Designing a nanobody against an archaeal AsnC/Lrp ligand-binding domain

How does a binder grip a surface that is both oily and charged? This site, on an AsnC/Lrp ligand-binding domain-containing protein from Euryarchaeota, spreads over helices and loops, with nonpolar side chains lying among glutamates, a histidine and a lysine. Covering the nonpolar parts sheds water, but burying a polar group can be costly unless it finds a partner.

The target sequence is MEKDEDYERMLSNYYGEDQVMALIMLKIDTKEAEAIAHTVSQFEKVEDLFMVTGDVDIILKARFDNYKNLKSFVLDSLAPVKGIKETKTMMVVTAFKEGNQLLVPSEAKS

The starting nanobody is QVQLQESGGGLVQAGGSLRLSCAASGSISRIVSGGWYRQAPGKQREFVAISSDYGTNYAGSVKGRFTISRDNAKNTVYLQMNSLEPEDTAVYYCNVYIDSSTYWGQGTQVTVSA

Predicted structure:
């Protein structure tokens, strides 16, 4: 019995080894915003955290080995934080520049 | 002005326990957030644990072995470290958030021998 190459390709993609990066937007209690930001900015997986203007209060950047670890961070680390009213997670599809460094792959077919 | 004094470090064998203390003194109201960081020789300072009015978080490498707590009546942050491993060897720094300002201690050495 032969395995379908498409099936094995789907399993490899599902369990892929690519890191996931997320921008997570938080709405928080504004009276306590600075203290909440100070707390969450110290969490191990948070690389950057900014208080912003507009419809949300905080945007943070975090990086994980896989989607499961991102999910666990949101549910087990962020959700229990007192004063977070709403969490919206946007997974980064492509990072073009990060830390003032271009990340888009150069042309490899010349 | 706020001053921090860490204590409770020292030399311990693997599997042992230590309790770190970080006492804040000066004109302060209360500790809103207290945390611990550590730095091994030649490495960057890394997060260990935080206890805040808003939540508690641990680094994955210490979760289940270390417990952070605060006693606001004594203006003190504690780190109970159990099941210590040689990889826990570092200078441990206290960090506190008081009156909208962050303060750091001078550090206490923890050495875990095999």
């Amino acid at each position: 019995m032969e395995k379908d190459e498409d099936y094995e390709r789907m399993l490899s993609n599902y369990y892929g080894e690519d890191q996931v990066m997320a921008l997570i937007m938080l709405k928080i209690d504004t009276k306590e915003a600075e203290a909440i930001a100070h707390t969450v900015s110290q969490f191990e997986k948070v690389e950057d955290l900014f208080m912003v203007t507009g419809d949300v209060d905080i945007i943070l950047k975090a990086r994980f080995d896989n989607y499961k670890n991102l999910k666990s961070f949101v549910l087990d680390s962020l959700a229990p934080v007192k004063g977070i009213k709403e969490t919206k997670t946007m997974m980064v599809v492509t990072a073009f520049k990060e830390g003032n460094q271009l990340l888009v792959p150069s042309e490899a077919k010349s | 002005q706020v001053q921090l004094q860490e204590s409770g470090g020292g030399l311990v064998q693997a599997g042992g326990s230590l309790r770190l203390s970080c006492a804040a003194s000066g004109s302060i109201s209360r500790i809103v957030s207290g945390g611990w960081y550590r730095q091994a020789p030649g490495k960057q300072r890394e997060f260990v644990a935080i206890s805040s009015d808003y939540g508690t978080n641990y680094a994955g490498s210490v979760k289940g072995r270390f417990t952070i707590s605060r006693d606001n009546a004594k203006n003190t942050v504690y780190l109970q470290m159990n099941s210590l491993e040689p990889e826990d060897t570092a200078v441990y720094y206290c960090n506190v958030y008081i009156d909208s300002s962050t303060y750091w201690g001078q550090g206490t050495q923890v050495t875990v021998s095999a």

Residues are numbered sequentially along each chain, not by an antibody scheme. Every structure and binding effect here is a computer prediction, not a measurement. Each variant is made from the best design so far, called the parent, and compared with it. All edits are in the binder.

1. Y97 in CDR3 rests against target A35 and H38. What happens with Y97→A? The edit is computed to be highly unfavorable, and no reliable binding pose emerges. A methyl group probably cannot cover the stretch of helix that the ring does. The parent is retained.

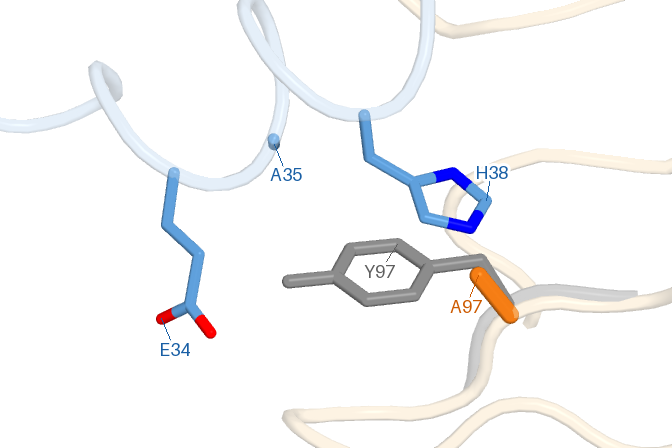
Y97→A is overlaid on the parent's pose near target E34, A35 and H38, with the old side chain gray, the new one orange and target residues blue. Here and below, any dashes link polar atoms that lie close in one sampled model; a bond that most other predictions lack is treated as absent in the text.

2. S100 in CDR3 only grazes target E34. What does S100→R do? Predicted affinity is essentially unchanged, so serine stays. The arginine does form a salt bridge with E34, but the gain may be offset by the cost of stripping water from the charges and restraining a flexible side chain.

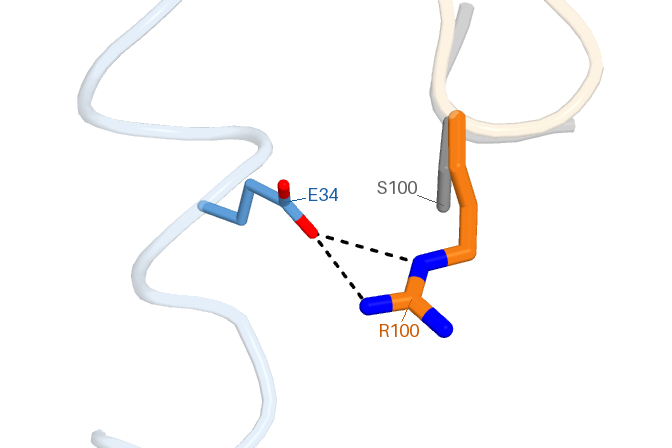
S100→R is shown with target E34.

3. Y54 in CDR2 lies against target E32, A35, I36 and K82, hydrogen-bonding to E32 and making a backbone-to-backbone hydrogen bond with K82. How does the larger ring of Y54→W fare? The modelled interaction gets weaker, and the edit is dropped. Tryptophan keeps all these contacts, so they do not explain the loss. Its bulk may simply fit less comfortably.

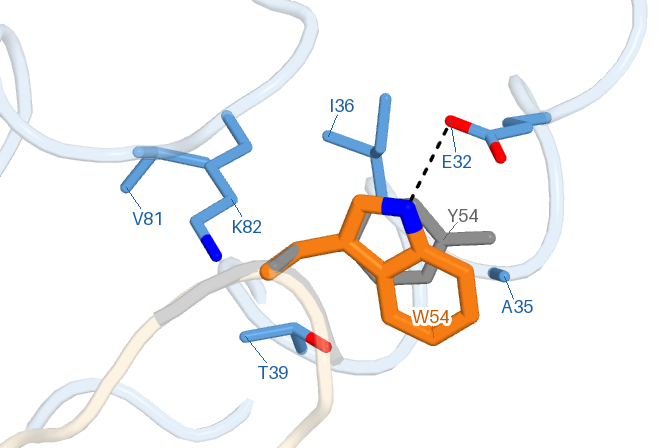
Y54→W is shown among target E32, A35, I36, T39, V81 and K82.

4. And what of Y54→F, which removes the hydroxyl that bonds to target E32? The variant ranks about level with the parent, which stays in place. The bond to E32 disappears, while the packing and the backbone bond to target K82 persist. This suggests that the hydroxyl adds little, perhaps because water serves the glutamate just as well.

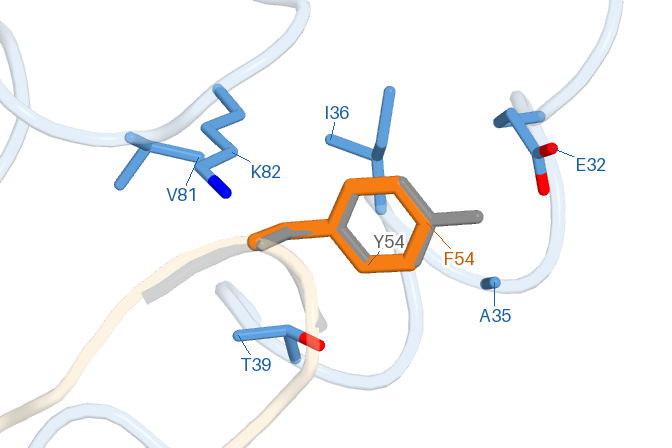
Y54→F is shown among target E32, A35, I36, T39, V81 and K82.

5. S33 in CDR1 brushes target H38 and Q42. What follows from S33→R? Predicted affinity falls sharply, the model finds no convincing pose, and the edit is discarded. One plausible reading is that serine sits in a tight space, where a long, charged side chain has nowhere to go.

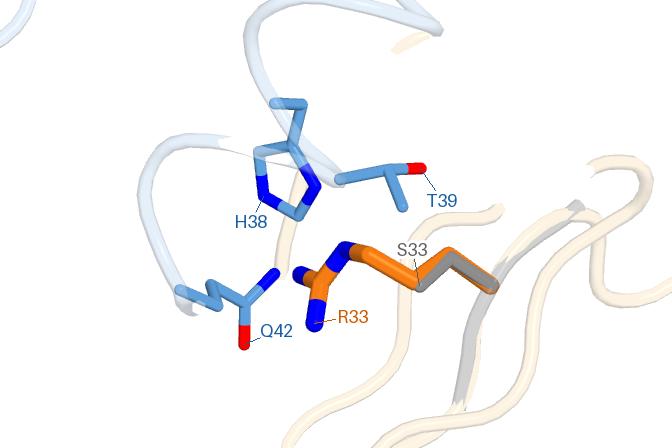
S33→R is overlaid on the parent's pose beside target H38, T39 and Q42.

6. In CDR2, G55 lightly touches target T39 and N57 leans on target F43, while S100 is at the fringe near target E34. How does G55→P + N57→E + S100→Y compare? It ranks far lower, with an uncertain pose, and is set aside. Proline could strain the loop, and glutamate brings negative charge to an already acidic site, but neither can be singled out.

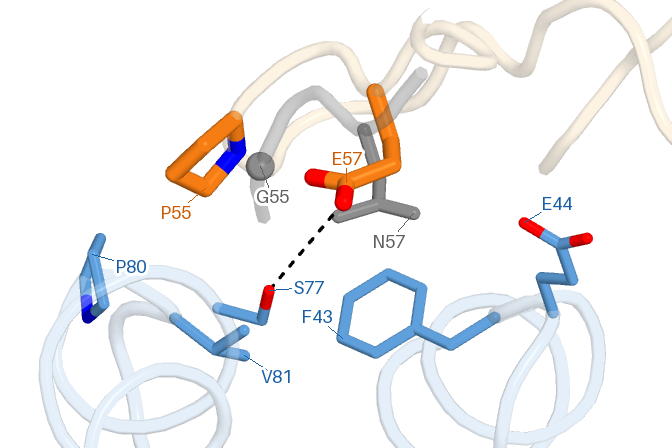
N57→E and G55→P are shown with target F43, E44, S77, P80 and V81.

7. I50 in CDR2 packs against target T39, Q42 and F43, Y97 covers target A35 and H38, and S100 skims target E34. What is the effect of I50→L + Y97→R + S100→Y? The modelled interaction gets much weaker, no dependable pose is found, and the parent stands. Given variant 1, losing the tyrosine at 97 is a reasonable suspect, though the other edits may contribute.

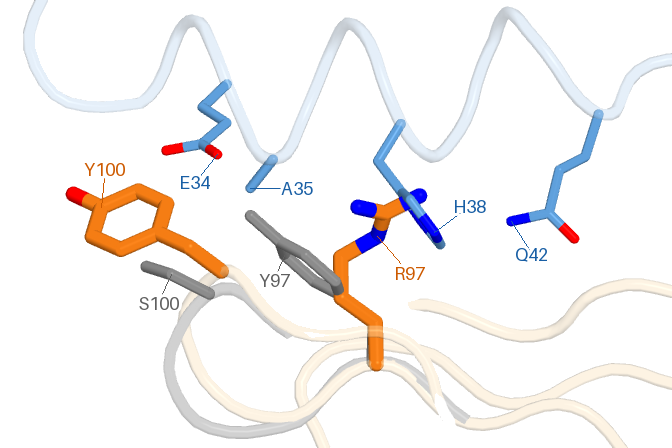
Y97→R and S100→Y are overlaid on the parent's pose near target E34, A35, H38 and Q42.

8. Y97→H puts a different aromatic ring where tyrosine meets target A35 and H38. How does it do? This edit is computed to be strongly unfavorable, leaves the pose in doubt and is not kept. Histidine is smaller and more polar than tyrosine, so the position seems to need a broad, largely nonpolar face, and aromaticity alone is not enough.

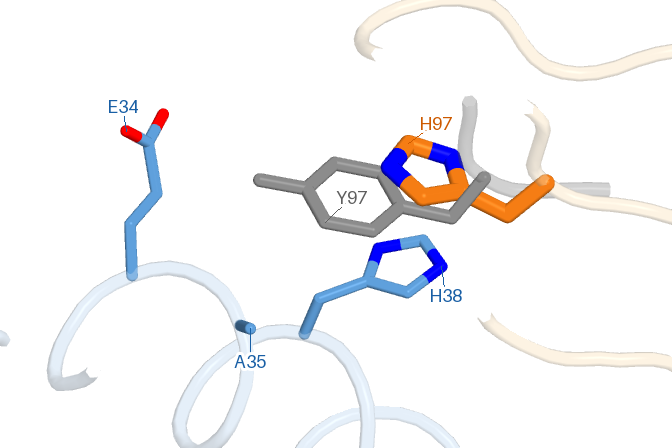
Y97→H is shown with target E34, A35 and H38.

9. S33 sits just within reach of target H38 and Q42, I50 contacts target T39, Q42 and F43, and N57 also meets F43. Where does S33→P + I50→F + N57→M land? It ranks far below the parent, without a trustworthy pose, and goes no further. Phenylalanine might crowd the middle of the interface, or proline might distort CDR1, but the causes cannot be separated.

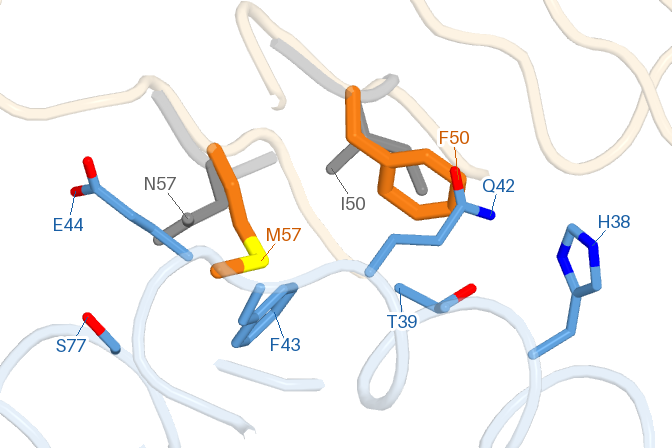
I50→F and N57→M are overlaid on the parent's pose by target H38, T39, Q42, F43, E44 and S77.

10. T102 in CDR3 hydrogen-bonds to target H38. What does T102→D bring? Predicted affinity rises, and this variant becomes the parent. Aspartate keeps the hydrogen bond and also packs against the histidine. A compact carboxylate is likely a better partner for that ring, especially if H38 carries some positive charge.

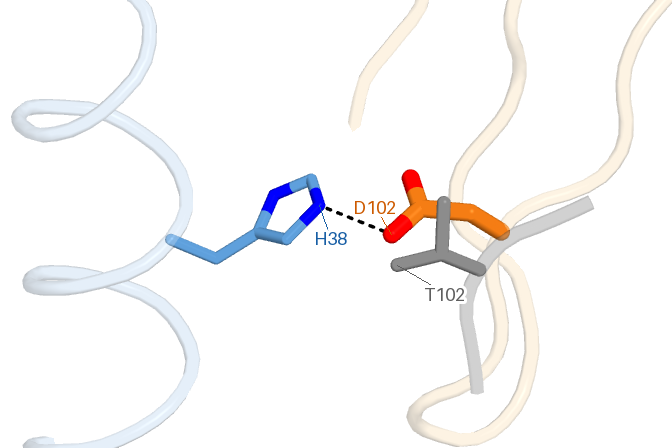
T102→D is shown with target H38.

11. V32 in CDR1 grazes target A35, Y54 lies on target E32, A35, I36 and K82, and A59 in CDR2 hardly reaches target E44. What comes of V32→I + Y54→F + A59→R? The combination is computed to be favorable, and all three edits carry forward. R59 packs against E44 and forms a salt bridge with it, and binder framework residue F47 gains contact with target F43. I32 still only grazes A35, and F54 gives up the bond to E32. Since Y54→F alone was neutral, the arginine is a plausible source of the gain, but no variant isolates it.

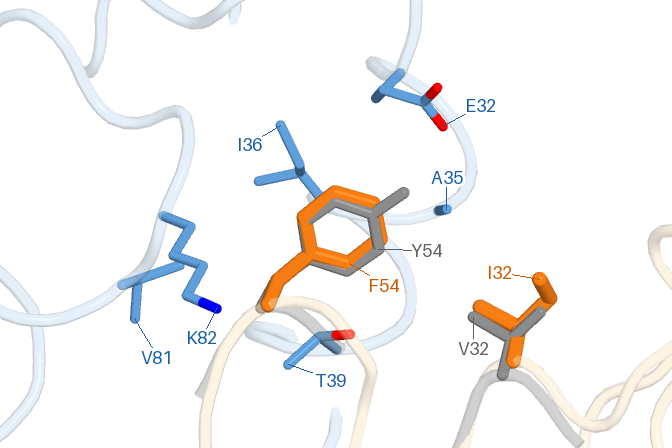
Y54→F and V32→I are shown with target E32, A35, I36, T39, V81 and K82.

12. I50 rests on target T39, Q42 and F43, D53 in CDR2 brushes target K82, and D102 engages target H38. How does I50→M + D53→N + D102→N turn out? The modelled interaction gets weaker, so the parent holds. The edited positions keep their contacts, but others shift. Binder S33 and N57 gain hydrogen bonds to target Q42 and the E44 backbone, respectively, and F54 reaches T39. Meanwhile, binder F47 leaves F43 and Y97 leaves target A35. The lost packing or the removed negative charges could be responsible.

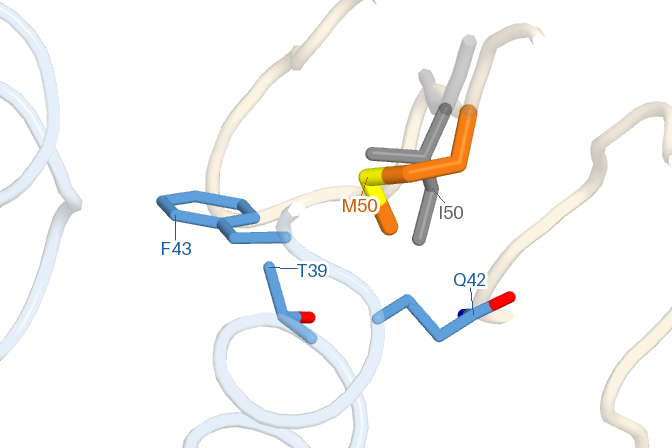
I50→M is shown with target T39, Q42 and F43.

13. In the current parent, G55 makes no consistent contact with the target. What difference does G55→A make? The variant ranks higher and takes over as parent. The added methyl group packs against target V81, probably covering a small nonpolar patch. Alanine may also steady the loop, since it is less flexible than glycine.

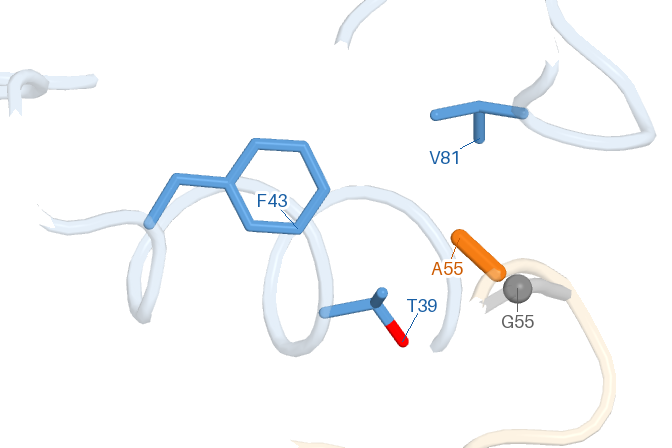
G55→A is shown with target T39, F43 and V81.

14. I32 skims target A35, N57 lies on target F43 and now hydrogen-bonds to target S77, and Y97 covers A35 and target H38. What happens with I32→Y + N57→Y + Y97→E? Predicted affinity falls steeply, no credible pose remains, and the edits are dropped. The result fits the other replacements of Y97, although the new tyrosines could also crowd the interface.

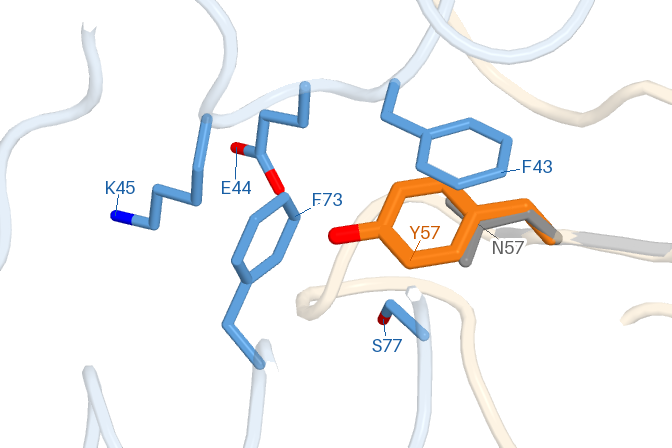
N57→Y is overlaid on the parent's pose near target F43, E44, K45, F73 and S77.

15. F54 packs against target E32, A35, I36 and K82, R59 pairs with target E44, and D102 bonds to target H38. What if F54→Y + R59→A + D102→T restores the starting residues there? The variant ranks lower, and the parent is unchanged. Y54 regains its bond to E32, but the E44 salt bridge and the packing of 102 on H38 vanish. Binder F47 also loses target F43, and S100 loses a hydrogen bond that it makes to target E34 in the parent. This supports the value of R59 and D102 together without dividing the credit.

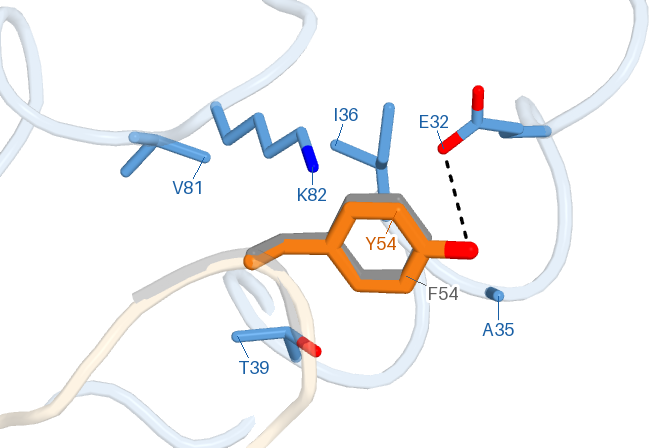
F54→Y is shown among target E32, A35, I36, T39, V81 and K82.

16. A55 nestles against target V81. How does the branched side chain of A55→T compare? The modelled interaction stays about the same, so alanine remains. Threonine touches both V81 and target F43, and binder I32 settles onto target A35, but binder I50 loses its contact with F43. The extra bulk appears to redistribute packing without a net gain.

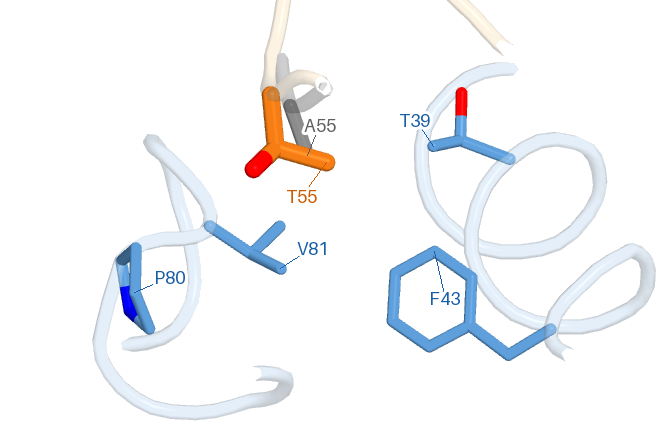
A55→T is shown with target T39, F43, P80 and V81.

17. D102 both packs against and hydrogen-bonds to target H38. What does D102→Y do there? The edit is computed to be unfavorable and is not adopted. Tyrosine keeps both kinds of contact, and binder Y97 gains a hydrogen bond to H38. However, Y97 slips off target A35, and binder S100 loses its bond to target E34. The larger, uncharged residue probably unsettles CDR3 while giving up any electrostatic attraction to the histidine.

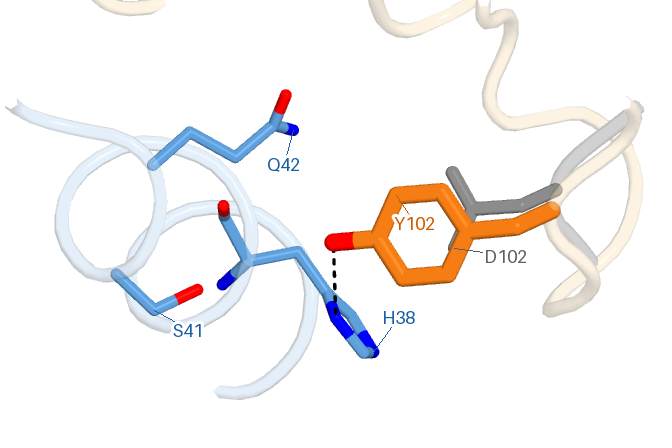
D102→Y is shown with target H38, S41 and Q42.

The best design overall is variant 13, which carries V32→I + Y54→F + G55→A + A59→R + T102→D. It ranks far higher than the starting nanobody, and its interface is predicted with confidence.

Its sequence is QVQLQESGGGLVQAGGSLRLSCAASGSISRIISGGWYRQAPGKQREFVAISSDFATNYRGSVKGRFTISRDNAKNTVYLQMNSLEPEDTAVYYCNVYIDSSDYWGQGTQVTVSA

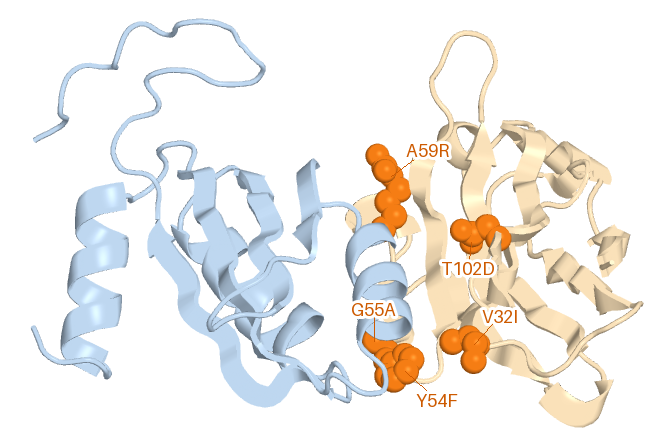
The final complex is shown with the target pale blue, the binder pale orange and the side chains that differ from the start as orange spheres.

What, then, does this target want? The predictions favor close-fitting cover for its helical face and neighboring loop. Binder Y97 supplies a broad ring over target A35 and H38. Position 54 suits phenylalanine or tyrosine against target A35 and I36, with its backbone bonded to K82. Position 55 benefits from a small side chain against target V81, and alanine is enough.

Around this packing, the predictions favor specific polar partners: aspartate at binder 102 for target H38 and, less certainly, arginine at 59 for target E44. Binder F47, I50 and N57 surround target F43, while Y37, S52, N57, G60 and S100 hydrogen-bond to target Q42, T39, S77, E44 and E34, respectively. These contacts are present in the model, though their separate contributions are untested.

The predictions argue against replacing binder Y97 with anything smaller or more polar, and against arginine at 33, tryptophan at 54 or tyrosine at 102. Prolines and changes at 50 or 57 appear only in unfavorable combinations, so they call for caution without being ruled out. An extra contact is not enough by itself: neither the salt bridge from R100 nor the wider reach of T55 raises predicted affinity.